User: The target is the flagellar motor switch protein FliN from Fibrobacterota, possibly just one domain of it. What chemical problem does it pose for a 93-residue minibinder?

Target: MANSINMLLDVSVPIAVQLGQTRMTIRELLSLKKGGIVRLNRMAGEPVDVFLSKKLIAKGEITVVDDKLSVRIGQLYGAKEKFKHL

Starting binder: SSELIVLVAAEVTALGERLERAVDGGADEDDEVVLRLFLVEDDDSTIYQVLELVPEDDEDAPAVVAYVPKDATPDEEEERRRAARELARQFAR

Predicted starting complex, target first:
């Protein structure tokens, strides 16, 4: 059994890091294949958005340590202005 | 800064076909959607790529189409993990 903060809430907390987004037609989407190229609307090195249960909670810099995905938090959303939700 | 280019780690055609069906088959192929690319790490430190499609007319409330093929072979899963780690390194630079 995991011994983490999730044990206090008895829930698993899904975390997702958005690398970027782009707009494309359905035709373009249907034509993508493995090995194809998708251009995102962000520059390399820009902070990524971190989501918790579909809510944006932070921006940070992504890195890989020991083959694990890590995010160095640079901006935490909802510190004061969004505490009513978390 | 240079534009970020992401190699598609898995065949996206099946995702597009499912989206077309979910949009009622009558979707105009010239219509646009917003494709968001996520990396998700589960409790076992397994990294997945998740593609999310957002309806153009409601970008603030995304319709989540989390898509990792359920019947991936072990080799396909390992390739996806490699691609996700490579994307993470690309973003760290």
């Amino acid at each position: 059994m995991a011994n983490s903060i999730n044990m206090l809430l008895d829930v698993s907390v899904p975390i997702a890091v958005q690398l970027g987004q782009t707009r494309m037609t359905i035709r373009e989407l249907l034509s993508l294949k493995k090995g194809g190229i998708v251009r995102l609307n962000r520059m390399a090195g820009e902070p990524v958005d971190v989501f918790l249960s579909k809510k944006l909670i932070a921006k940070g810099e992504i890195t890989v340590v020991d083959d694990k995905l890590s995010v160095r938090i640079g901006q935490l959303y909802g510190a004061k202005e969004k505490f009513k939700h978390l | 800064s240079s534009e970020l280019i992401v190699l598609v780690a898995a065949e996206v055609t099946a995702l597009g076909e499912r989206l077309e069906r979910a949009v009622d088959g009558g979707a105009d192929e010239d219509d646009e959607v917003v494709l968001r690319l996520f990396l998700v790490e589960d409790d076992d430190s397994t990294i997945y790529q998740v593609l999310e499609l957002v309806p153009e007319d409601d970008e603030d409330a995304p319709a989540v189409v989390a898509y990792v093929p359920k019947d991936a072979t072990p080799d396909e899963e390992e390739e996806r993990r490699r691609a996700a780690r490579e994307l993470a390194r690309q973003f760290a630079r």

Advisor: The site combines strand edges that need hydrogen-bond partners, hydrophobic side chains that need cover, and several basic residues. The starting binder pairs its first strand with the target's G35 to R42 stretch and its second with the stretch from V17 to M24. All structures and binding effects discussed here are computed predictions, not measurements.

User: What does D28A do in the first trial?

Advisor: It scores level with the starting design, which remains the parent, the design each substitution is made in and judged against. Aspartate and alanine in this loop both only graze target I26.

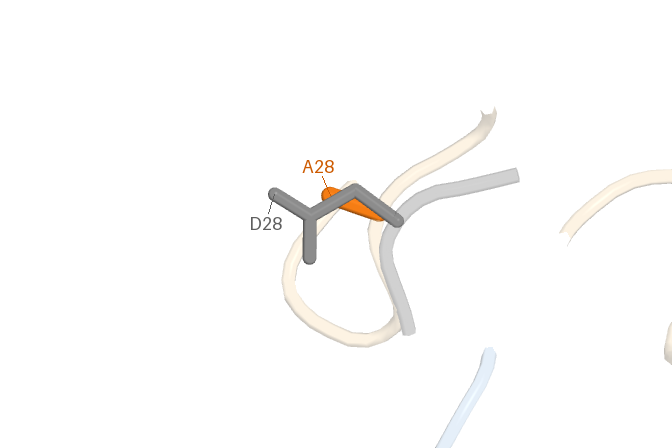
D28A, with no target residue near enough to draw; close-ups show old side chains in gray, new ones in orange and target residues in blue. These views use one predicted model apiece and draw its polar contacts as dashes; the discussion ignores those that don't recur across predictions.

User: And L7I, in the first strand?

Advisor: The score is about the same, so leucine stays. In this pose, either isomer merely brushes target G35 and G36.

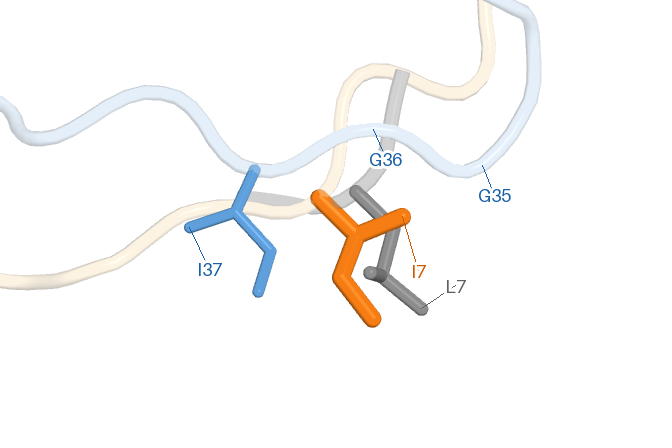
L7I beside target G35, G36 and I37.

User: What about S2R/E3V/E20R/L37V?

Advisor: The set scores above the parent and replaces it. Binder position 3 trades a salt bridge with target R39 for backbone hydrogen bonds to L40 and R42, and packs against R42, M43 and A44. The first strand shifts register: binder V3 takes over pairing from L4, and I5 from V6. Binder V37 keeps its backbone bonds but packs on target L40 instead of L19, while the new arginines make little contact. The new register may help, but no single substitution can be credited.

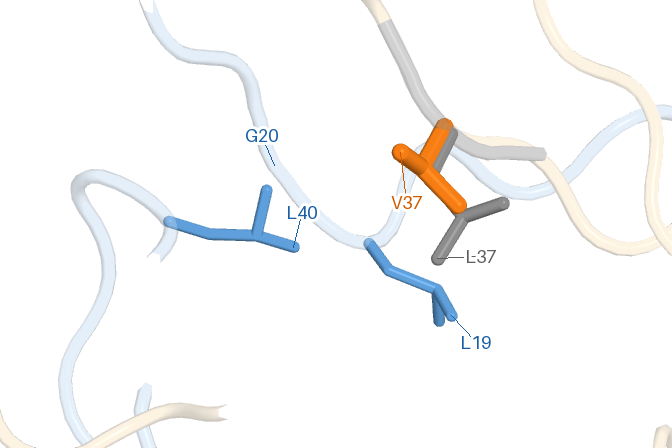
L37V with target L19, G20 and L40.

User: How does R36T fare in the second strand?

Advisor: It is computed to be unfavorable. Threonine still hydrogen-bonds to target Q21 and adds packing on Q18, so local contacts do not explain the drop. Farther off, binder V3 loses its backbone pairing.

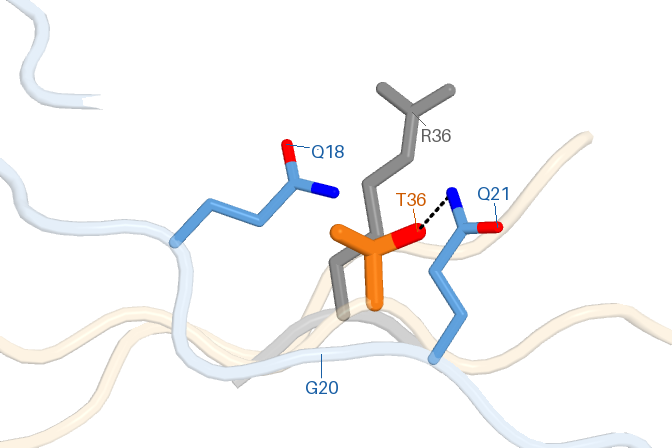
R36T with target Q18, G20 and Q21.

User: And L7M/R20Q/E29V/D43N together?

Advisor: They score on a par with the parent and are not kept. Binder L7, which now packs on target L32 and V38 and backbone-bonds to G35 and G36, gives way to a methionine that packs only on G35. Binder V29 loses the salt bridge to target R27 but keeps its backbone bonds, and positions 20 and 43 hardly engage. Binder L4 takes back the pairing from V3, perhaps offsetting the losses.

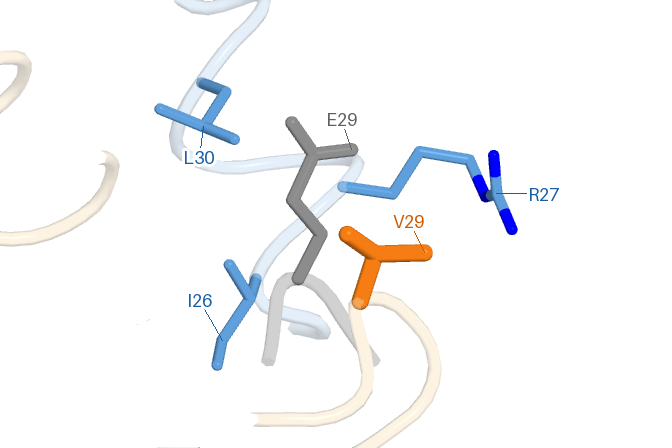
E29V with target I26, R27 and L30.

User: What happens with A9E, in the first helix?

Advisor: This is computed to be favorable and is carried forward. Alanine simply packs on target K34, whereas glutamate also forms a salt bridge with it, a plausible source of the gain.

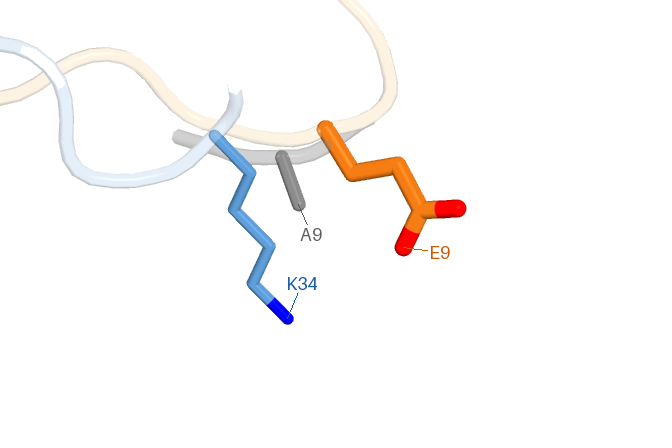
A9E beside target K34.

User: How about R2L/V6Y/V33E/R36Q?

Advisor: That scores far below the parent, and no reliable bound arrangement emerges. In the parent, binder R2 hydrogen-bonds to the backbone of target L40, V6 rests on G35, V33 pairs with M24, and R36 bonds to Q21. Both pairing strands are altered at once, so the cause cannot be singled out.

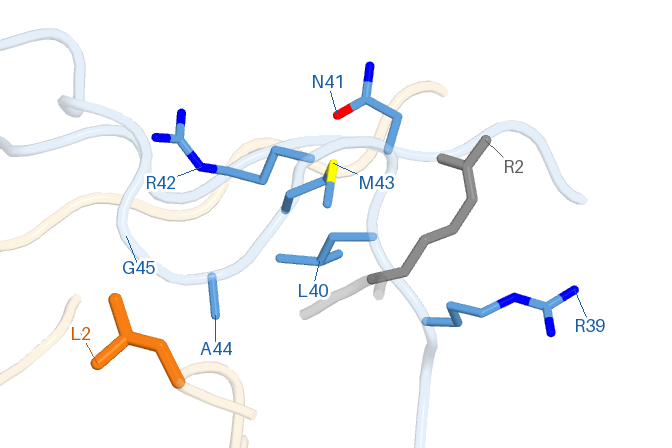
R2L near target R39 to G45, with the variant laid onto the earlier design's pose.

User: What does L39A do in the second strand?

Advisor: It scores below the parent. Alanine keeps the backbone bond to target V17 and the packing on L19, but no longer reaches L69. That hydrophobic patch probably needs the longer side chain.

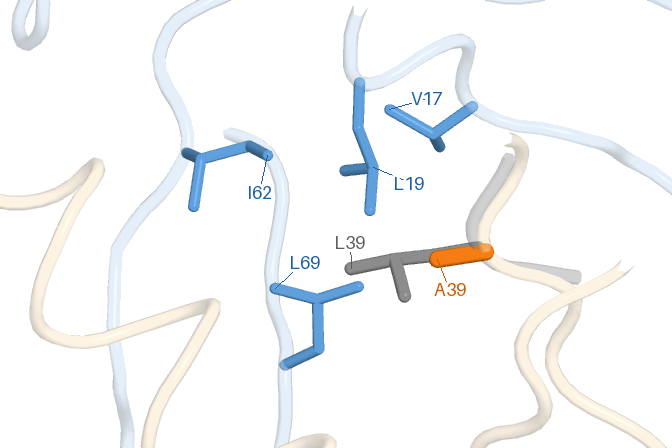
L39A with target V17, L19, I62 and L69.

User: And V3A, near the N-terminus?

Advisor: The substitution is computed to be unfavorable. Valine pairs with target L40 and R42 and packs on them and A44; alanine only skims this stretch, and binder L4 pairs with L40 instead. Valine's branched side chain, well suited to extended backbone, may help hold the register.

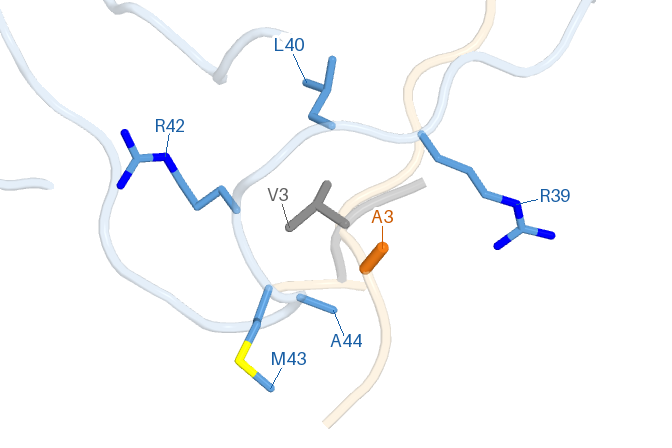
V3A with target R39, L40 and R42 to A44, the old binder laid onto the new pose.

User: What comes of L7W?

Advisor: Tryptophan scores below leucine. Packing on target L32 and V38 and the backbone bonds to G35 and G36 give way to a faint contact with G35, and binder V3 loses its pairing too. The large ring probably fits poorly here.

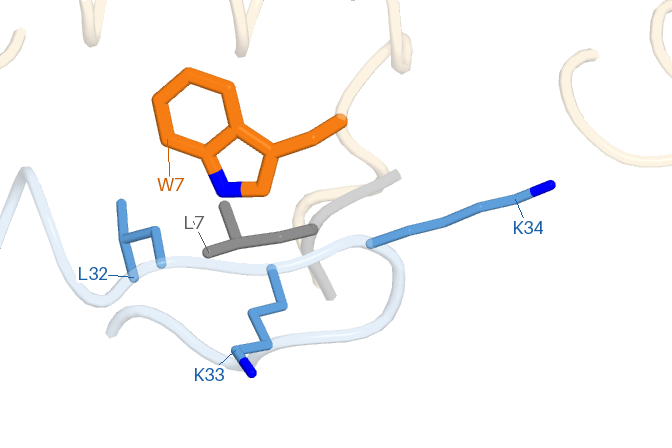
L7W near target L32, K33 and K34, the old binder laid onto the new pose.

User: And E9M?

Advisor: It comes out as unfavorable in the computation. Methionine cannot form the salt bridge and scarcely meets target K34. Together with the alanine comparison, this suggests that charge matters here more than length.

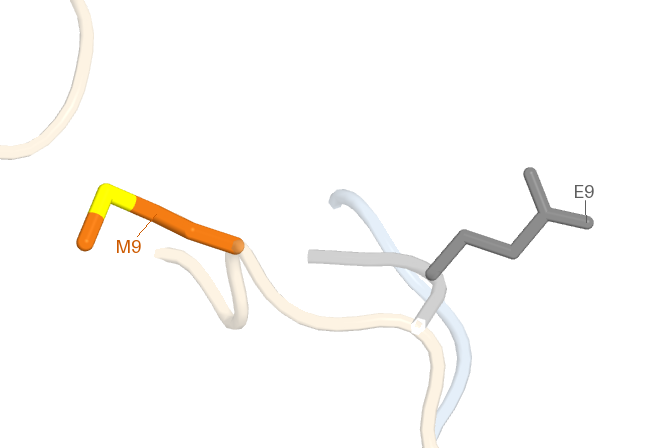
E9M, the old binder laid onto the new pose, with no target residue near enough to draw.

User: What about L7H?

Advisor: Histidine scores below the parent. It loses leucine's packing and backbone bonds, only brushing target G35 to I37, and binder V3 again comes unpaired. Rings seem to suit this position poorly, although the methionine variant lost leucine's contacts without a net penalty, so those alone are not the explanation.

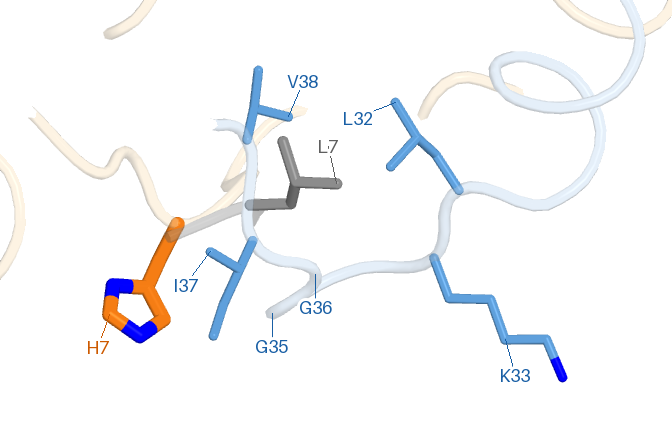
L7H with target L32, K33 and G35 to V38.

User: How does F38R do in the second strand?

Advisor: It is computed to be roughly neutral, so phenylalanine stays. Arginine gives up packing on target F51 but still lies along V17 and Q18, adding contact with A16 and a hydrogen bond to Q18. The polar gain may balance the aromatic loss.

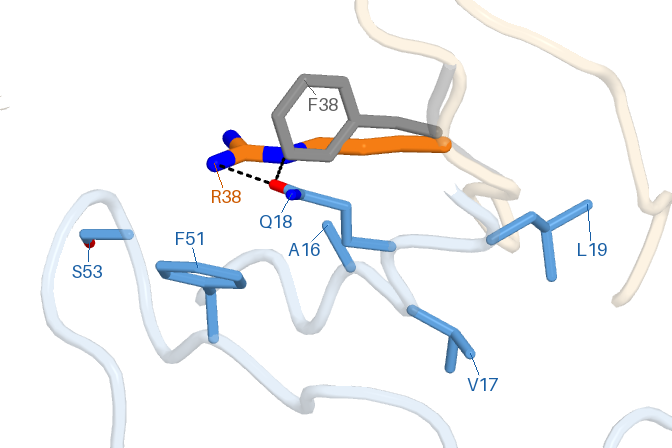
F38R with target A16, V17, Q18 and F51.

User: And R36H?

Advisor: The variant scores below the parent. Like arginine, histidine packs on target Q21 and hydrogen-bonds to it, so the contacts leave the result unexplained. As with threonine, keeping that bond is not enough.

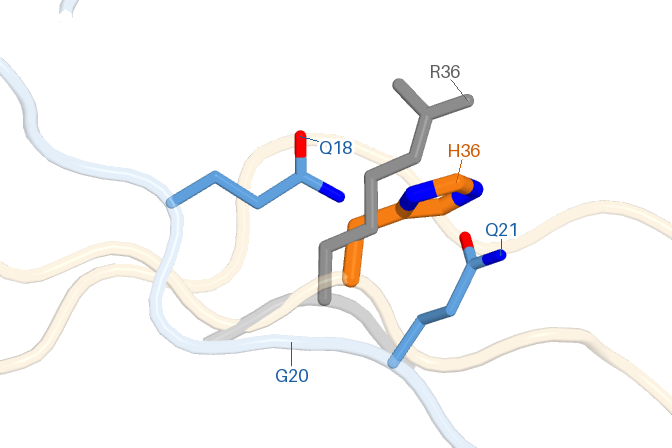
R36H with target Q18, G20 and Q21.

User: What does V12F do in the first helix?

Advisor: It is computed to be unfavorable. Valine packs on target K33, whereas phenylalanine packs on L32, and binder V3 loses its backbone pairing. The extra bulk may disturb how the first strand sits.

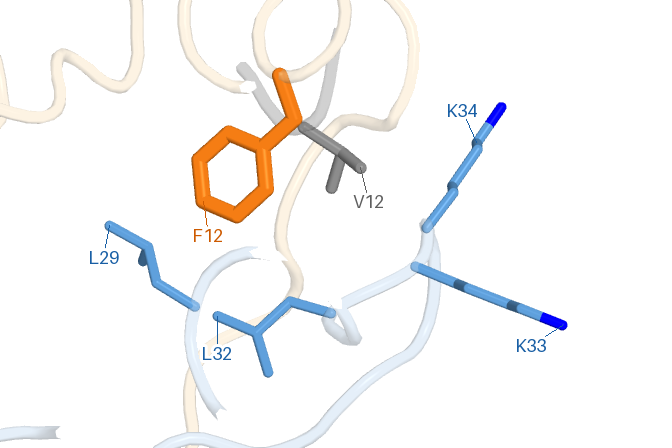
V12F with target L29, L32, K33 and K34.

User: And L19P, in the same helix?

Advisor: Proline scores below the parent. Leucine covers target I26, L29 and L30, while proline reaches only L29, and binder V3 comes unpaired. Proline also lacks the amide hydrogen a helix relies on, so both packing and helix shape may suffer.

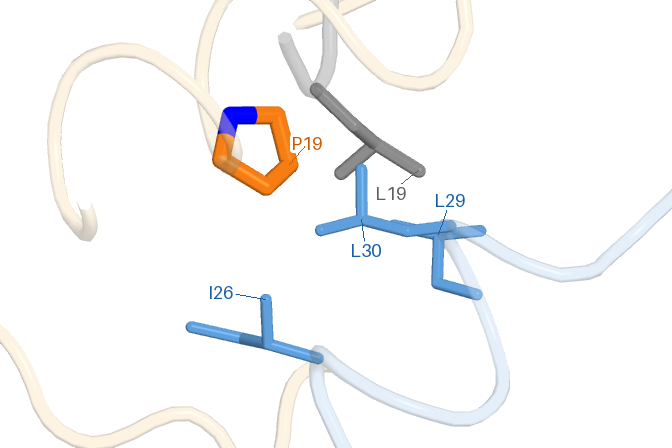
L19P with target I26, L29 and L30.

User: What about I5V, in the first strand?

Advisor: It scores above the parent and is kept. Valine retains the backbone bond to target V38 and the packing on L40. It stops packing on V38, which binder L35 now contacts. The smaller side chain may let the strands fit together better, though the contacts do not establish that.

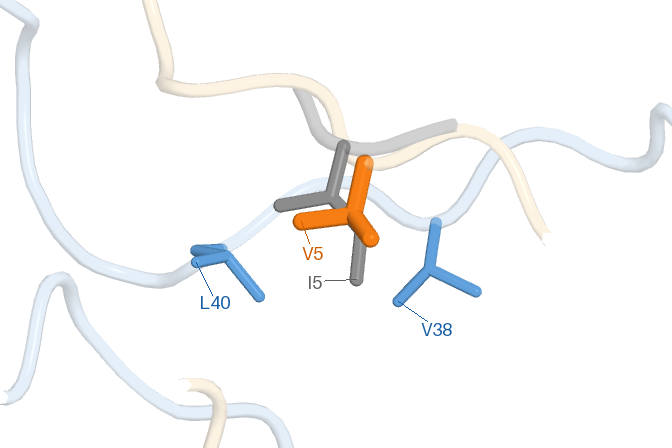
I5V with target V38 and L40.

User: Which design is best overall?

Advisor: The one carrying S2R/E3V/I5V/A9E/E20R/L37V. It scores far above the starting design, and its interface is predicted with confidence.

Final binder: SRVLVVLVEAEVTALGERLRRAVDGGADEDDEVVLRVFLVEDDDSTIYQVLELVPEDDEDAPAVVAYVPKDATPDEEEERRRAARELARQFAR

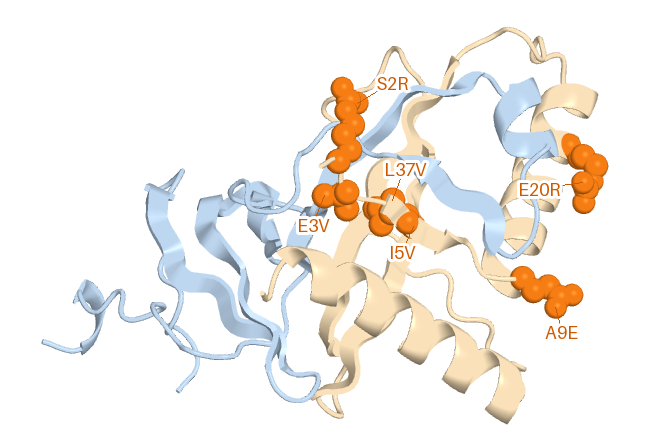
The final complex, target in pale blue and binder in pale orange, with side chains that differ from the start as orange spheres.

User: So what does this target want from a binder?

Advisor: The predictions favor backbone pairing along both target strands: binder positions 3, 5 and 7 against G35 to R42, and the odd positions from 29 to 41 against R27 back to I15. They favor compact aliphatic side chains on the first of these, with valine at binder 3 and 5 and leucine at 7, and valine at nearby 12. Leucine suits binder 19, over target I26, L29 and L30, and binder 39, where it reaches target L69.

Glutamate is preferred at binder 9, beside target K34, although the final model shows packing there without the salt bridge. Other acidic binder residues meet target R23, R27 and K34. Arginine is the best tested choice at binder 36, for unclear reasons, while 28 and 38 tolerate the changes tried.

The predictions argue against rings at binder 7 or 12, alanine at 3 or 39, methionine at 9 and proline at 19.